# Minibinder design against the Enterobacterales head decoration protein

The target was the head decoration protein from Enterobacterales.

Target sequence: MIITLSDVFPVRKSYTDIVSAATDNFAAVDSKVFASLPADVQCGDVLDASGALYTSGNVAYVCVSDFVTAGSNKPVNVLRAPNVGSYVALKSDNLNAANHAAAISALQAQGFATREFFTS

Starting binder sequence: SNSDEYNKKIVKKAAKLVADLIKEYGGNKEVEKDLRKLIRAFRKFKKDPHSRKKRRDFRNALLRFVDAAKATGGDVEVVN

Folding the sequences together gives this model.
Amino acid sequence: MIITLSDVFPVRKSYTDIVSAATDNFAAVDSKVFASLPADVQCGDVLDASGALYTSGNVAYVCVSDFVTAGSNKPVNVLRAPNVGSYVALKSDNLNAANHAAAISALQAQGFATREFFTS
Amino acid sequence: SNSDEYNKKIVKKAAKLVADLIKEYGGNKEVEKDLRKLIRAFRKFKKDPHSRKKRRDFRNALLRFVDAAKATGGDVEVVN
């Protein structure tokens, strides 16, 4: 019998585990309603425009809600991409995506900075 | 609330785990004491899943049970 501890004792992430720096001391957050969330989402999950865990596409959304159950018409708190004159840096190692490298590239193209906190 | 739904899902997974352990090790006198302690700790956690102490007590009881089961030659393994 194999017991997976993370199934019962998950390690949860918070906003401060995702955002390393922001111009106004706090990154702006939008409430985006997804017509469909095919799976439960939590803070640090990167979603595509359809609400699925990011694999590809021009738009990636970083979830900063604590937890949102799968279903229809689900509001999710997502980071707003920085505009001209603002700065939002993400802890890239703490982001969860179906294709992590593609997610990081998409977020960079949206104007997010990305950092690794535990590089030497 | 979303926090309550999250805890419901965790409690459901924990209940399945404890039920599977009872099915495999129920009636095994070598681990009977540790299994009873685990069930008691799970029941306290189930009643109050927001409690960090009860969650920690449940986790510790689970790990102690696994150690006891391994010491008797049980085929049990813990992964993260």

All structures and outcomes here were computed rather than measured, with the effects of mutations inferred from the predicted interface.

## Trial 1

The binder received p.Tyr6Glu and p.Ile10Trp in helix 1 and p.Asn80Leu at its C-terminus. Tyr6 had rested against target Arg12 and Phe67, Ile10 against target Val8 and Pro10, and Asn80 had grazed target Thr4, Leu5 and Ser6.

The variant came out far behind the starting design in the prediction and was dropped. It had no reliable placement on the target, perhaps because it removed one aromatic contact and crowded a neighbouring hydrophobic one.

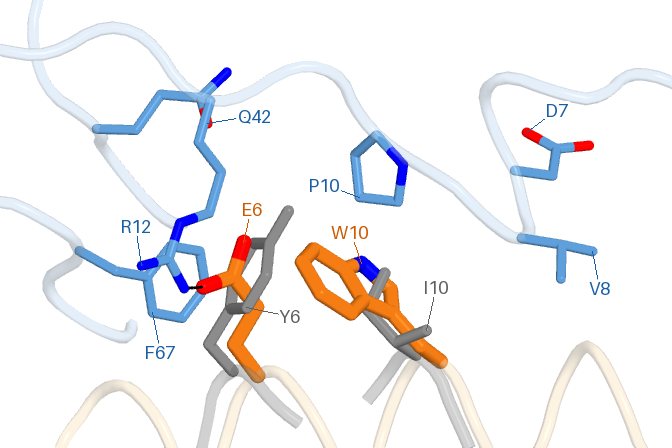
Binder p.Ile10Trp and p.Tyr6Glu, with old side chains in gray and new in orange, near target Val8, Pro10, Arg12 and Phe67 in blue. Each close-up shows one of several predicted models, with close polar atoms joined by dashes; only those that persist from model to model count as bonds in the text.

## Trial 2

This trial combined p.Ile10Leu, p.Arg55Glu in helix 3 and p.Val76Ile in the binder's strand. Ile10 had touched target Val8 and Pro10, Arg55 target Phe9, and Val76 target Ile3.

The set was expected to help and became the running best. Leu10 kept both contacts, Glu55 added a salt bridge to target Arg12, and Ile76 also reached target Met1. Elsewhere, binder Glu5 paired with target Lys74. Wider hydrophobic coverage and less positive charge near target Arg12 may both have contributed.

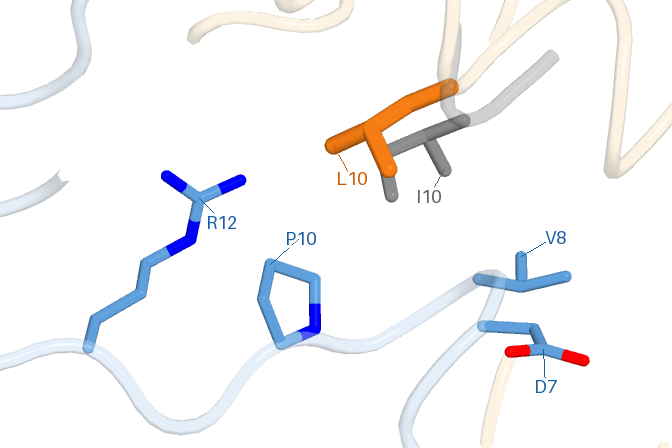
Binder p.Ile10Leu beside target Val8 and Pro10.

## Trial 3

Helix 1 took p.Glu5Pro, p.Ala14Leu and p.Leu21Val. Glu5 had hydrogen-bonded to target Thr69 and paired with target Lys74, Ala14 had brushed target Val8, and Leu21 had touched target Met1.

The prediction put the variant far behind the running best. No dependable complex emerged. Proline cannot make glutamate's polar contacts and can distort a helix, which offered one possible cause.

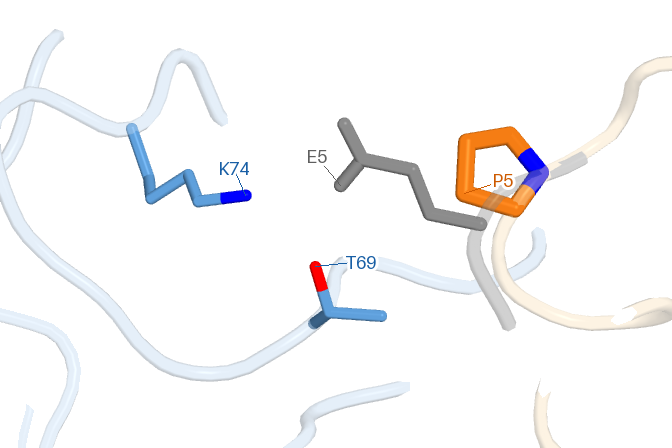
Binder p.Glu5Pro, overlaid on the earlier design's pose, with target Thr69 and Lys74.

## Trial 4

The mutations were p.Ala14Val, p.Arg59Met and p.Asn80Ser. Arg59, in helix 3, had lain against target Phe9, while Ala14 had only skimmed target Val8, and Asn80 target Thr4 to Ser6.

Together they were expected to hurt badly. The binder's position became uncertain, leaving no contacts to explain the result, although valine's poor fit to helices may have mattered.

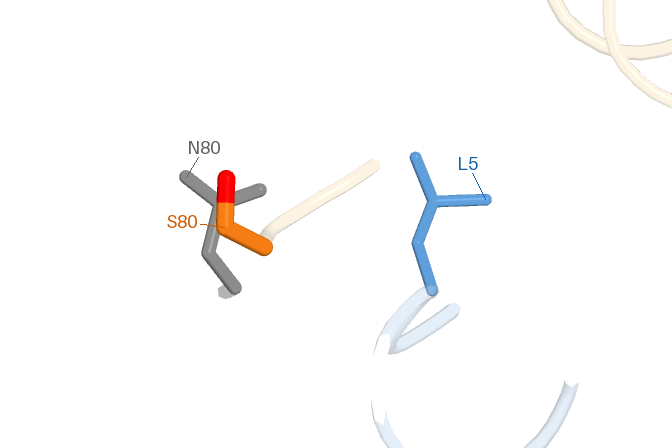
Binder p.Asn80Ser near target Leu5.

## Trial 5

Helix 3 received p.Arg52Lys and p.Glu55Ser, and the strand p.Glu77Lys. Arg52 had touched the like-charged target Arg12, Glu55 had engaged target Phe9 and Arg12, and Glu77 had made backbone hydrogen bonds with target Met1 and Ile3.

This combination came out behind in the prediction. Lys52 and Ser55 lost contact with target Arg12, and binder Glu5 lost its polar bonds, while Lys77 kept the backbone pairing. The cost may have been spread over several sites.

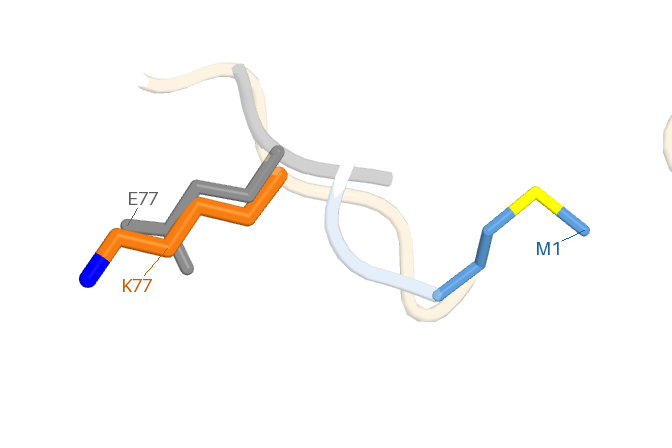
Binder p.Glu77Lys beside target Met1.

## Trial 6

Here p.Ser3Arg in helix 1 accompanied p.Leu62Phe and p.Val66Leu in helix 3. Ser3 had hydrogen-bonded to target Asp66, while Leu62 and, faintly, Val66 had touched target Ile3.

The variant fell far behind in the prediction. It could not be placed with confidence, possibly because two enlarged side chains overfilled the space around target Ile3.

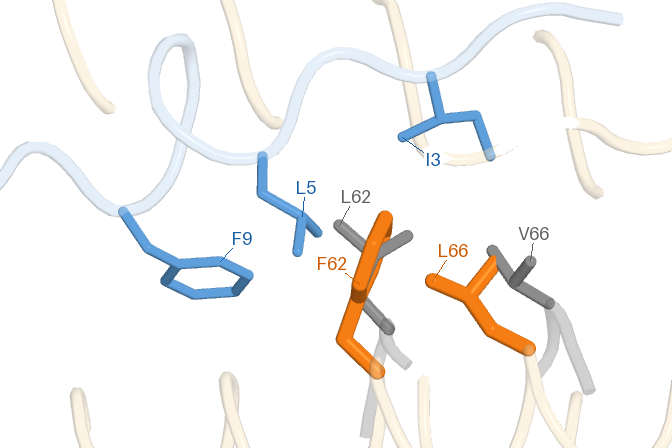
Binder p.Leu62Phe and p.Val66Leu with target Ile3, Leu5 and Phe9.

## Trial 7

The helix 1 mutations p.Asn7Tyr and p.Lys9Arg came with p.Arg52Lys. Asn7 had scarcely reached target Arg12, Lys9 had formed a salt bridge with target Asp40, and Arg52 had leaned on target Arg12.

The set was expected to help greatly, and all three were carried forward. Tyr7 lay against target Arg12, Asp66 and Phe67 and hydrogen-bonded to the first two. Arg9 kept the salt bridge, Lys52 still touched target Arg12, and binder His50 gained a backbone hydrogen bond to that arginine. Tyrosine, with its broad ring and hydroxyl, probably suited this partly aromatic, partly charged patch, though it was not tested alone.

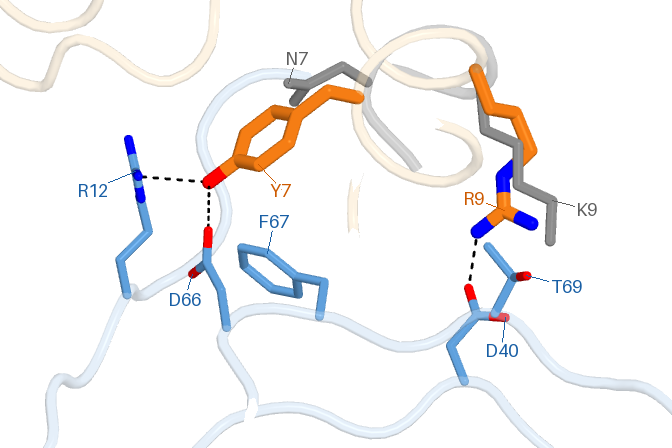
Binder p.Asn7Tyr and p.Lys9Arg with target Arg12, Asp40, Asp66 and Phe67.

## Trial 8

This variant carried p.Ser3Thr, p.Glu55Asp and p.Ile76Trp. Ser3 had contacted target Phe67, Glu55 target Phe9 and Arg12, and Ile76 target Met1 and Ile3.

In the prediction it came out behind the running best. Thr3 hydrogen-bonded to the backbone of target Phe67, and Asp55 kept the salt bridge but left target Phe9. Trp76 retained its partners, yet binder Val79 no longer rested on target Ile2 and Thr4, suggesting that the large ring disturbed the strand.

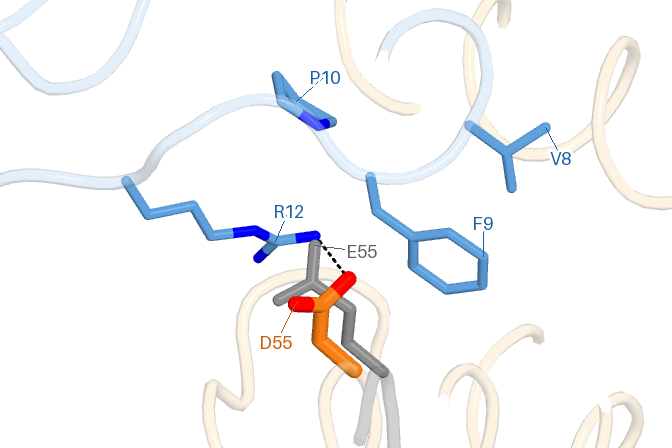
Binder p.Glu55Asp near target Phe9 and Arg12.

## Trial 9

Helix 1 was changed by p.Tyr7Arg, p.Leu21Thr and p.Glu24Asn. Tyr7 had spanned target Arg12, Asp66 and Phe67, while Leu21 and, marginally, Glu24 had met target Met1.

These mutations were expected to hurt severely. Arg7 lost the tyrosine's contacts and put a positive charge beside target Arg12, a likely source of repulsion. Thr21 hardly reached target Met1, although Asn24 now lay against it.

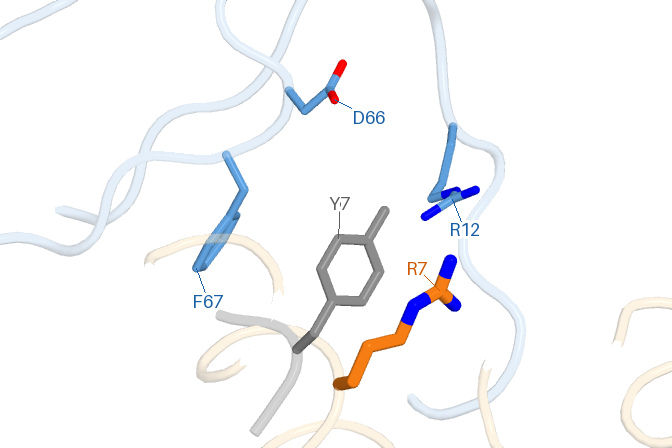
Binder p.Tyr7Arg with target Arg12, Asp66 and Phe67.

## Trial 10

The trial joined p.Tyr7Lys, p.Leu63Asn and p.Ile76Phe. Tyr7 had occupied the patch around target Arg12, Leu63 in helix 3 had touched target Leu5, and Ile76 had covered target Met1 and Ile3.

The prediction left this variant far behind. Phe76 kept both partners, but neither Lys7 nor Asn63 held a stable contact. Trading a ring and a hydrophobic side chain for polar ones probably left too little surface buried.

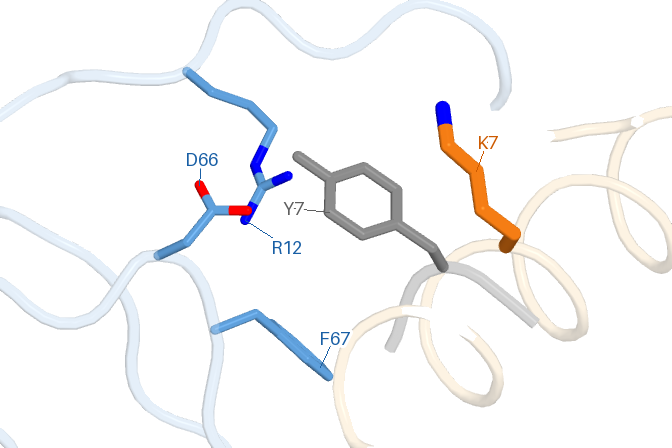
Binder p.Tyr7Lys with target Arg12, Asp66 and Phe67.

## Trial 11

Helix 3 took p.Glu55Ser and p.Phe58Trp, and the strand p.Val79Ile. Glu55 had engaged target Phe9 and Arg12, and Phe58 target Val8 and Phe9. Val79 had touched target Ile2 and Thr4 while pairing its backbone with target Ile3 and Leu5.

The combination was expected to hurt a great deal. Ile79 preserved the strand contacts, Ser55 shifted to target Pro10, and Trp58 hydrogen-bonded to the backbone of target Val8. Binder Glu5 lost its salt bridge and Tyr7 its packing against target Asp66, so the tryptophan may have shifted the interface.

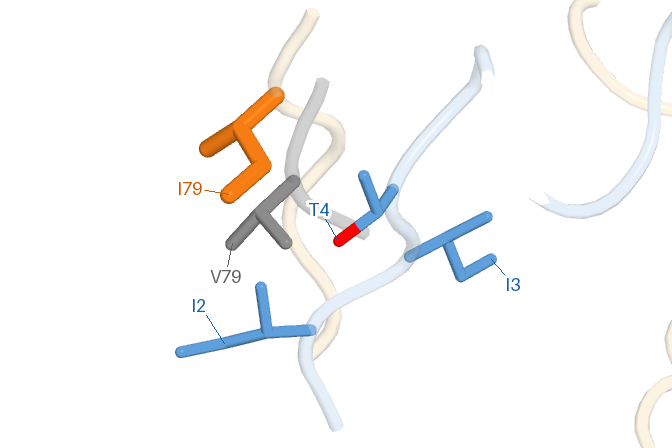
Binder p.Val79Ile beside target Ile2, Ile3 and Thr4.

## Trial 12

Here p.Val79Ile was paired with p.Glu5Lys and p.Phe58Ala. Val79 had lined target Ile2 to Leu5, Glu5 had bonded to target Thr69 and Lys74, and Phe58 had covered target Val8 and Phe9.

The variant landed far behind in the prediction. Ile79 kept the valine's contacts, but Lys5 had no lasting partner, Ala58 reached only target Phe9, and binder Tyr7 lost its hydrogen bond to target Arg12. Charge reversal near target Lys74 and the missing ring were both plausible causes.

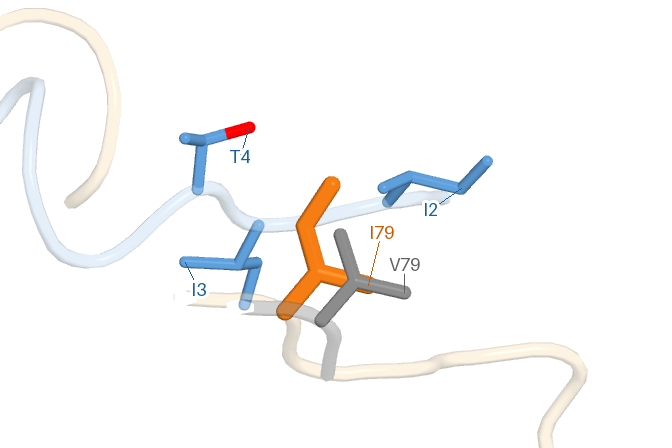
Binder p.Val79Ile with target Ile2, Ile3 and Thr4, the old binder overlaid on the new pose.

## Trial 13

The mutations were p.Leu17Thr and p.Glu24Asp in helix 1 and p.Glu77Thr in the strand. Leu17 had touched target Ile3, Glu24 had grazed target Met1, and Glu77 had paired with the backbone of target Met1 and Ile3.

They were expected to hurt substantially. Thr17 touched target Ile3 and Val8, and Asp24 and Thr77 kept their predecessors' contacts. Although binder Ile76 lost target Met1, the contacts did not explain so large a drop.

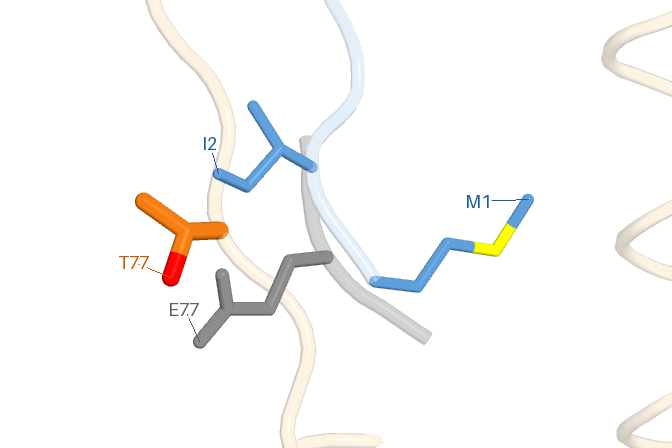
Binder p.Glu77Thr beside target Met1 and Ile2.

## Trial 14

The binder received p.Lys12Arg in helix 1, p.His50Lys in a loop and p.Glu55Ala. Lys12 had lacked a steady partner, His50 had made a backbone hydrogen bond to target Arg12, and Glu55 had touched target Phe9 and formed a salt bridge with target Arg12.

The variant came out ahead in the prediction and became the running best. The binder's new Arg12 stayed unengaged, Lys50 kept the backbone bond, and Ala55 only brushed target Phe9. The salt bridge thus appeared dispensable. No new contact explained the gain, though alanine's preference for helices may have contributed.

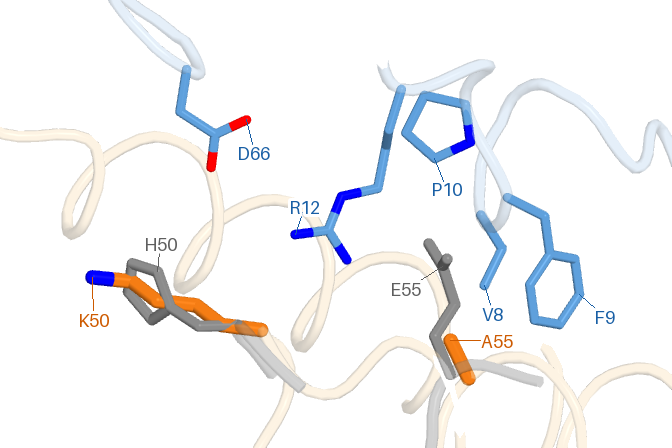
Binder p.Glu55Ala and p.His50Lys near target Phe9, Pro10 and Arg12.

## Trial 15

This trial combined p.Ala14Ser, p.Arg59Lys and the reversion p.Ile76Val. Ala14 had skimmed target Val8, Arg59 had lain against target Phe9, and Ile76 against target Met1 and Ile3.

The prediction placed it far behind the running best. Ser14 and Lys59 kept the same partners, but Val76 lost target Met1 and binder Glu5 lost its polar bonds. This fitted a role for isoleucine's extra reach, without isolating it.

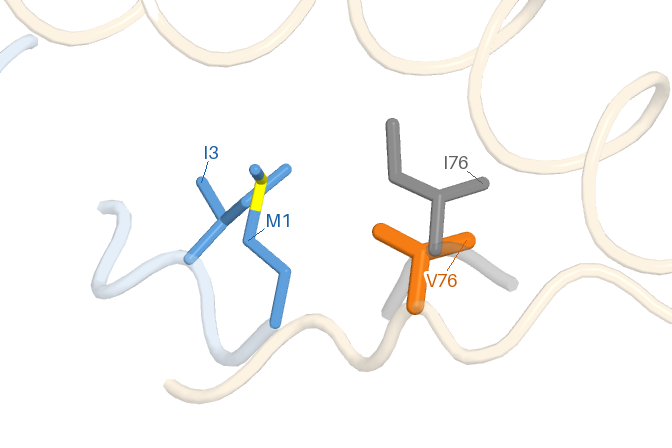
Binder p.Ile76Val with target Met1 and Ile3.

## Trial 16

The variant carried p.Arg9Ala, p.Ala14Thr and p.Glu77Ala. Arg9 had paired with target Asp40, Ala14 had lightly touched target Val8, and Glu77 had bonded to the backbone of target Met1 and Ile3.

The set was expected to hurt heavily. Ala9 touched target Phe67, Thr14 settled against target Val8, and Ala77 kept the backbone bonds. However, the salt bridges to target Asp40 and Lys74 disappeared, as did binder Tyr7's hydrogen bonds, losses that probably outweighed the added packing.

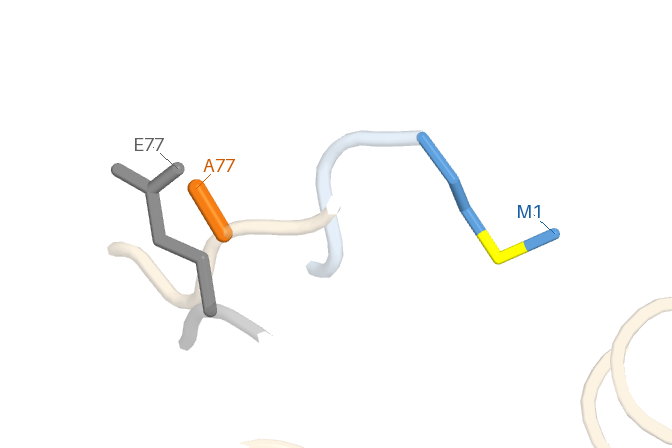
Binder p.Glu77Ala beside target Met1.

## Trial 17

The mutations were p.Glu5Gln, p.Glu77Lys and p.Val79Ile. Glu5 had bonded to target Thr69 and Lys74, while Glu77 and Val79 had paired with the target's N-terminal stretch.

The variant came out far behind in the prediction. It had no trustworthy bound arrangement, so the cause stayed unclear, although neutral glutamine could not have kept the salt bridge.

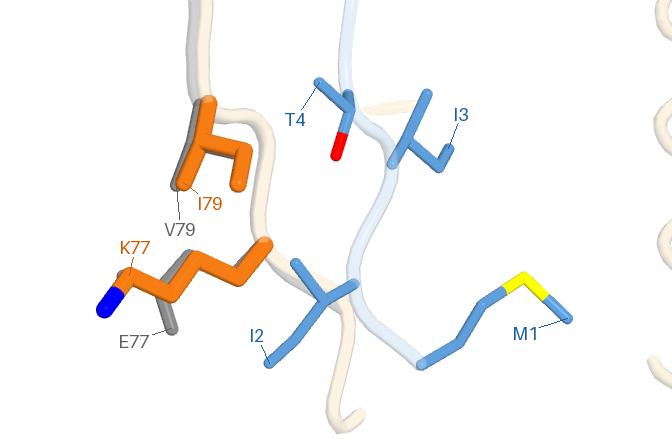
Binder p.Val79Ile and p.Glu77Lys, overlaid on the earlier design's pose, with target Met1 to Thr4.

## The overall best design and what the predictions favored

The design from trial 14 was the overall best, far ahead of the start in the prediction and with a confidently modelled interface. It carried p.Asn7Tyr, p.Lys9Arg, p.Ile10Leu, p.Lys12Arg, p.His50Lys, p.Arg52Lys, p.Arg55Ala and p.Val76Ile.

Final binder sequence: SNSDEYYKRLVRKAAKLVADLIKEYGGNKEVEKDLRKLIRAFRKFKKDPKSKKKARDFRNALLRFVDAAKATGGDIEVVN

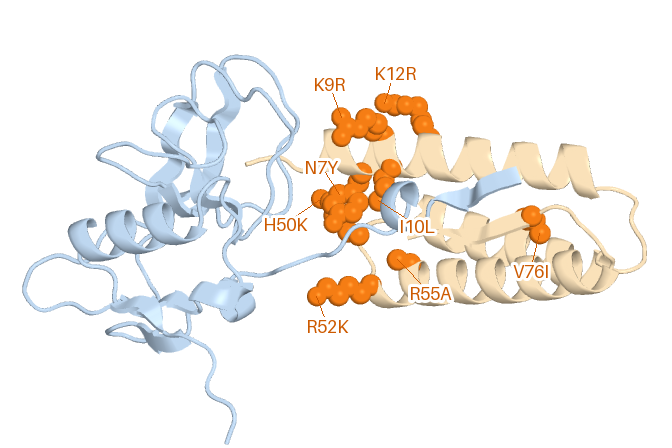
The final complex, with the target in pale blue, the binder in pale orange and side chains that differ from the start as orange spheres.

Because mutations always came in groups, preferences at single positions remained inferences. The predictions favored backbone pairing of binder residues 75 to 79 with the target's N-terminus, with isoleucine at 76. They also favored a hydrophobic surface around it: binder Leu10, Leu17, Leu21, Phe58, Leu62 and Leu63 covered the target's nonpolar side chains from Met1 to Pro10. On helix 1, they favored tyrosine at 7 against target Arg12, Asp66 and Phe67, glutamate at 5 for target Thr69 and Lys74, and a positive side chain at 9 for target Asp40. Alanine sufficed at binder position 55.

The predictions argued against positive charge at binder positions 5 and 7, aromatic rings at 10, 62 and 76, polar replacements for the interface leucines, and anything larger than alanine at 14. Every variant that replaced binder Phe58, Arg59, Glu77 or Val79 also came out behind, even when the strand's backbone hydrogen bonds survived.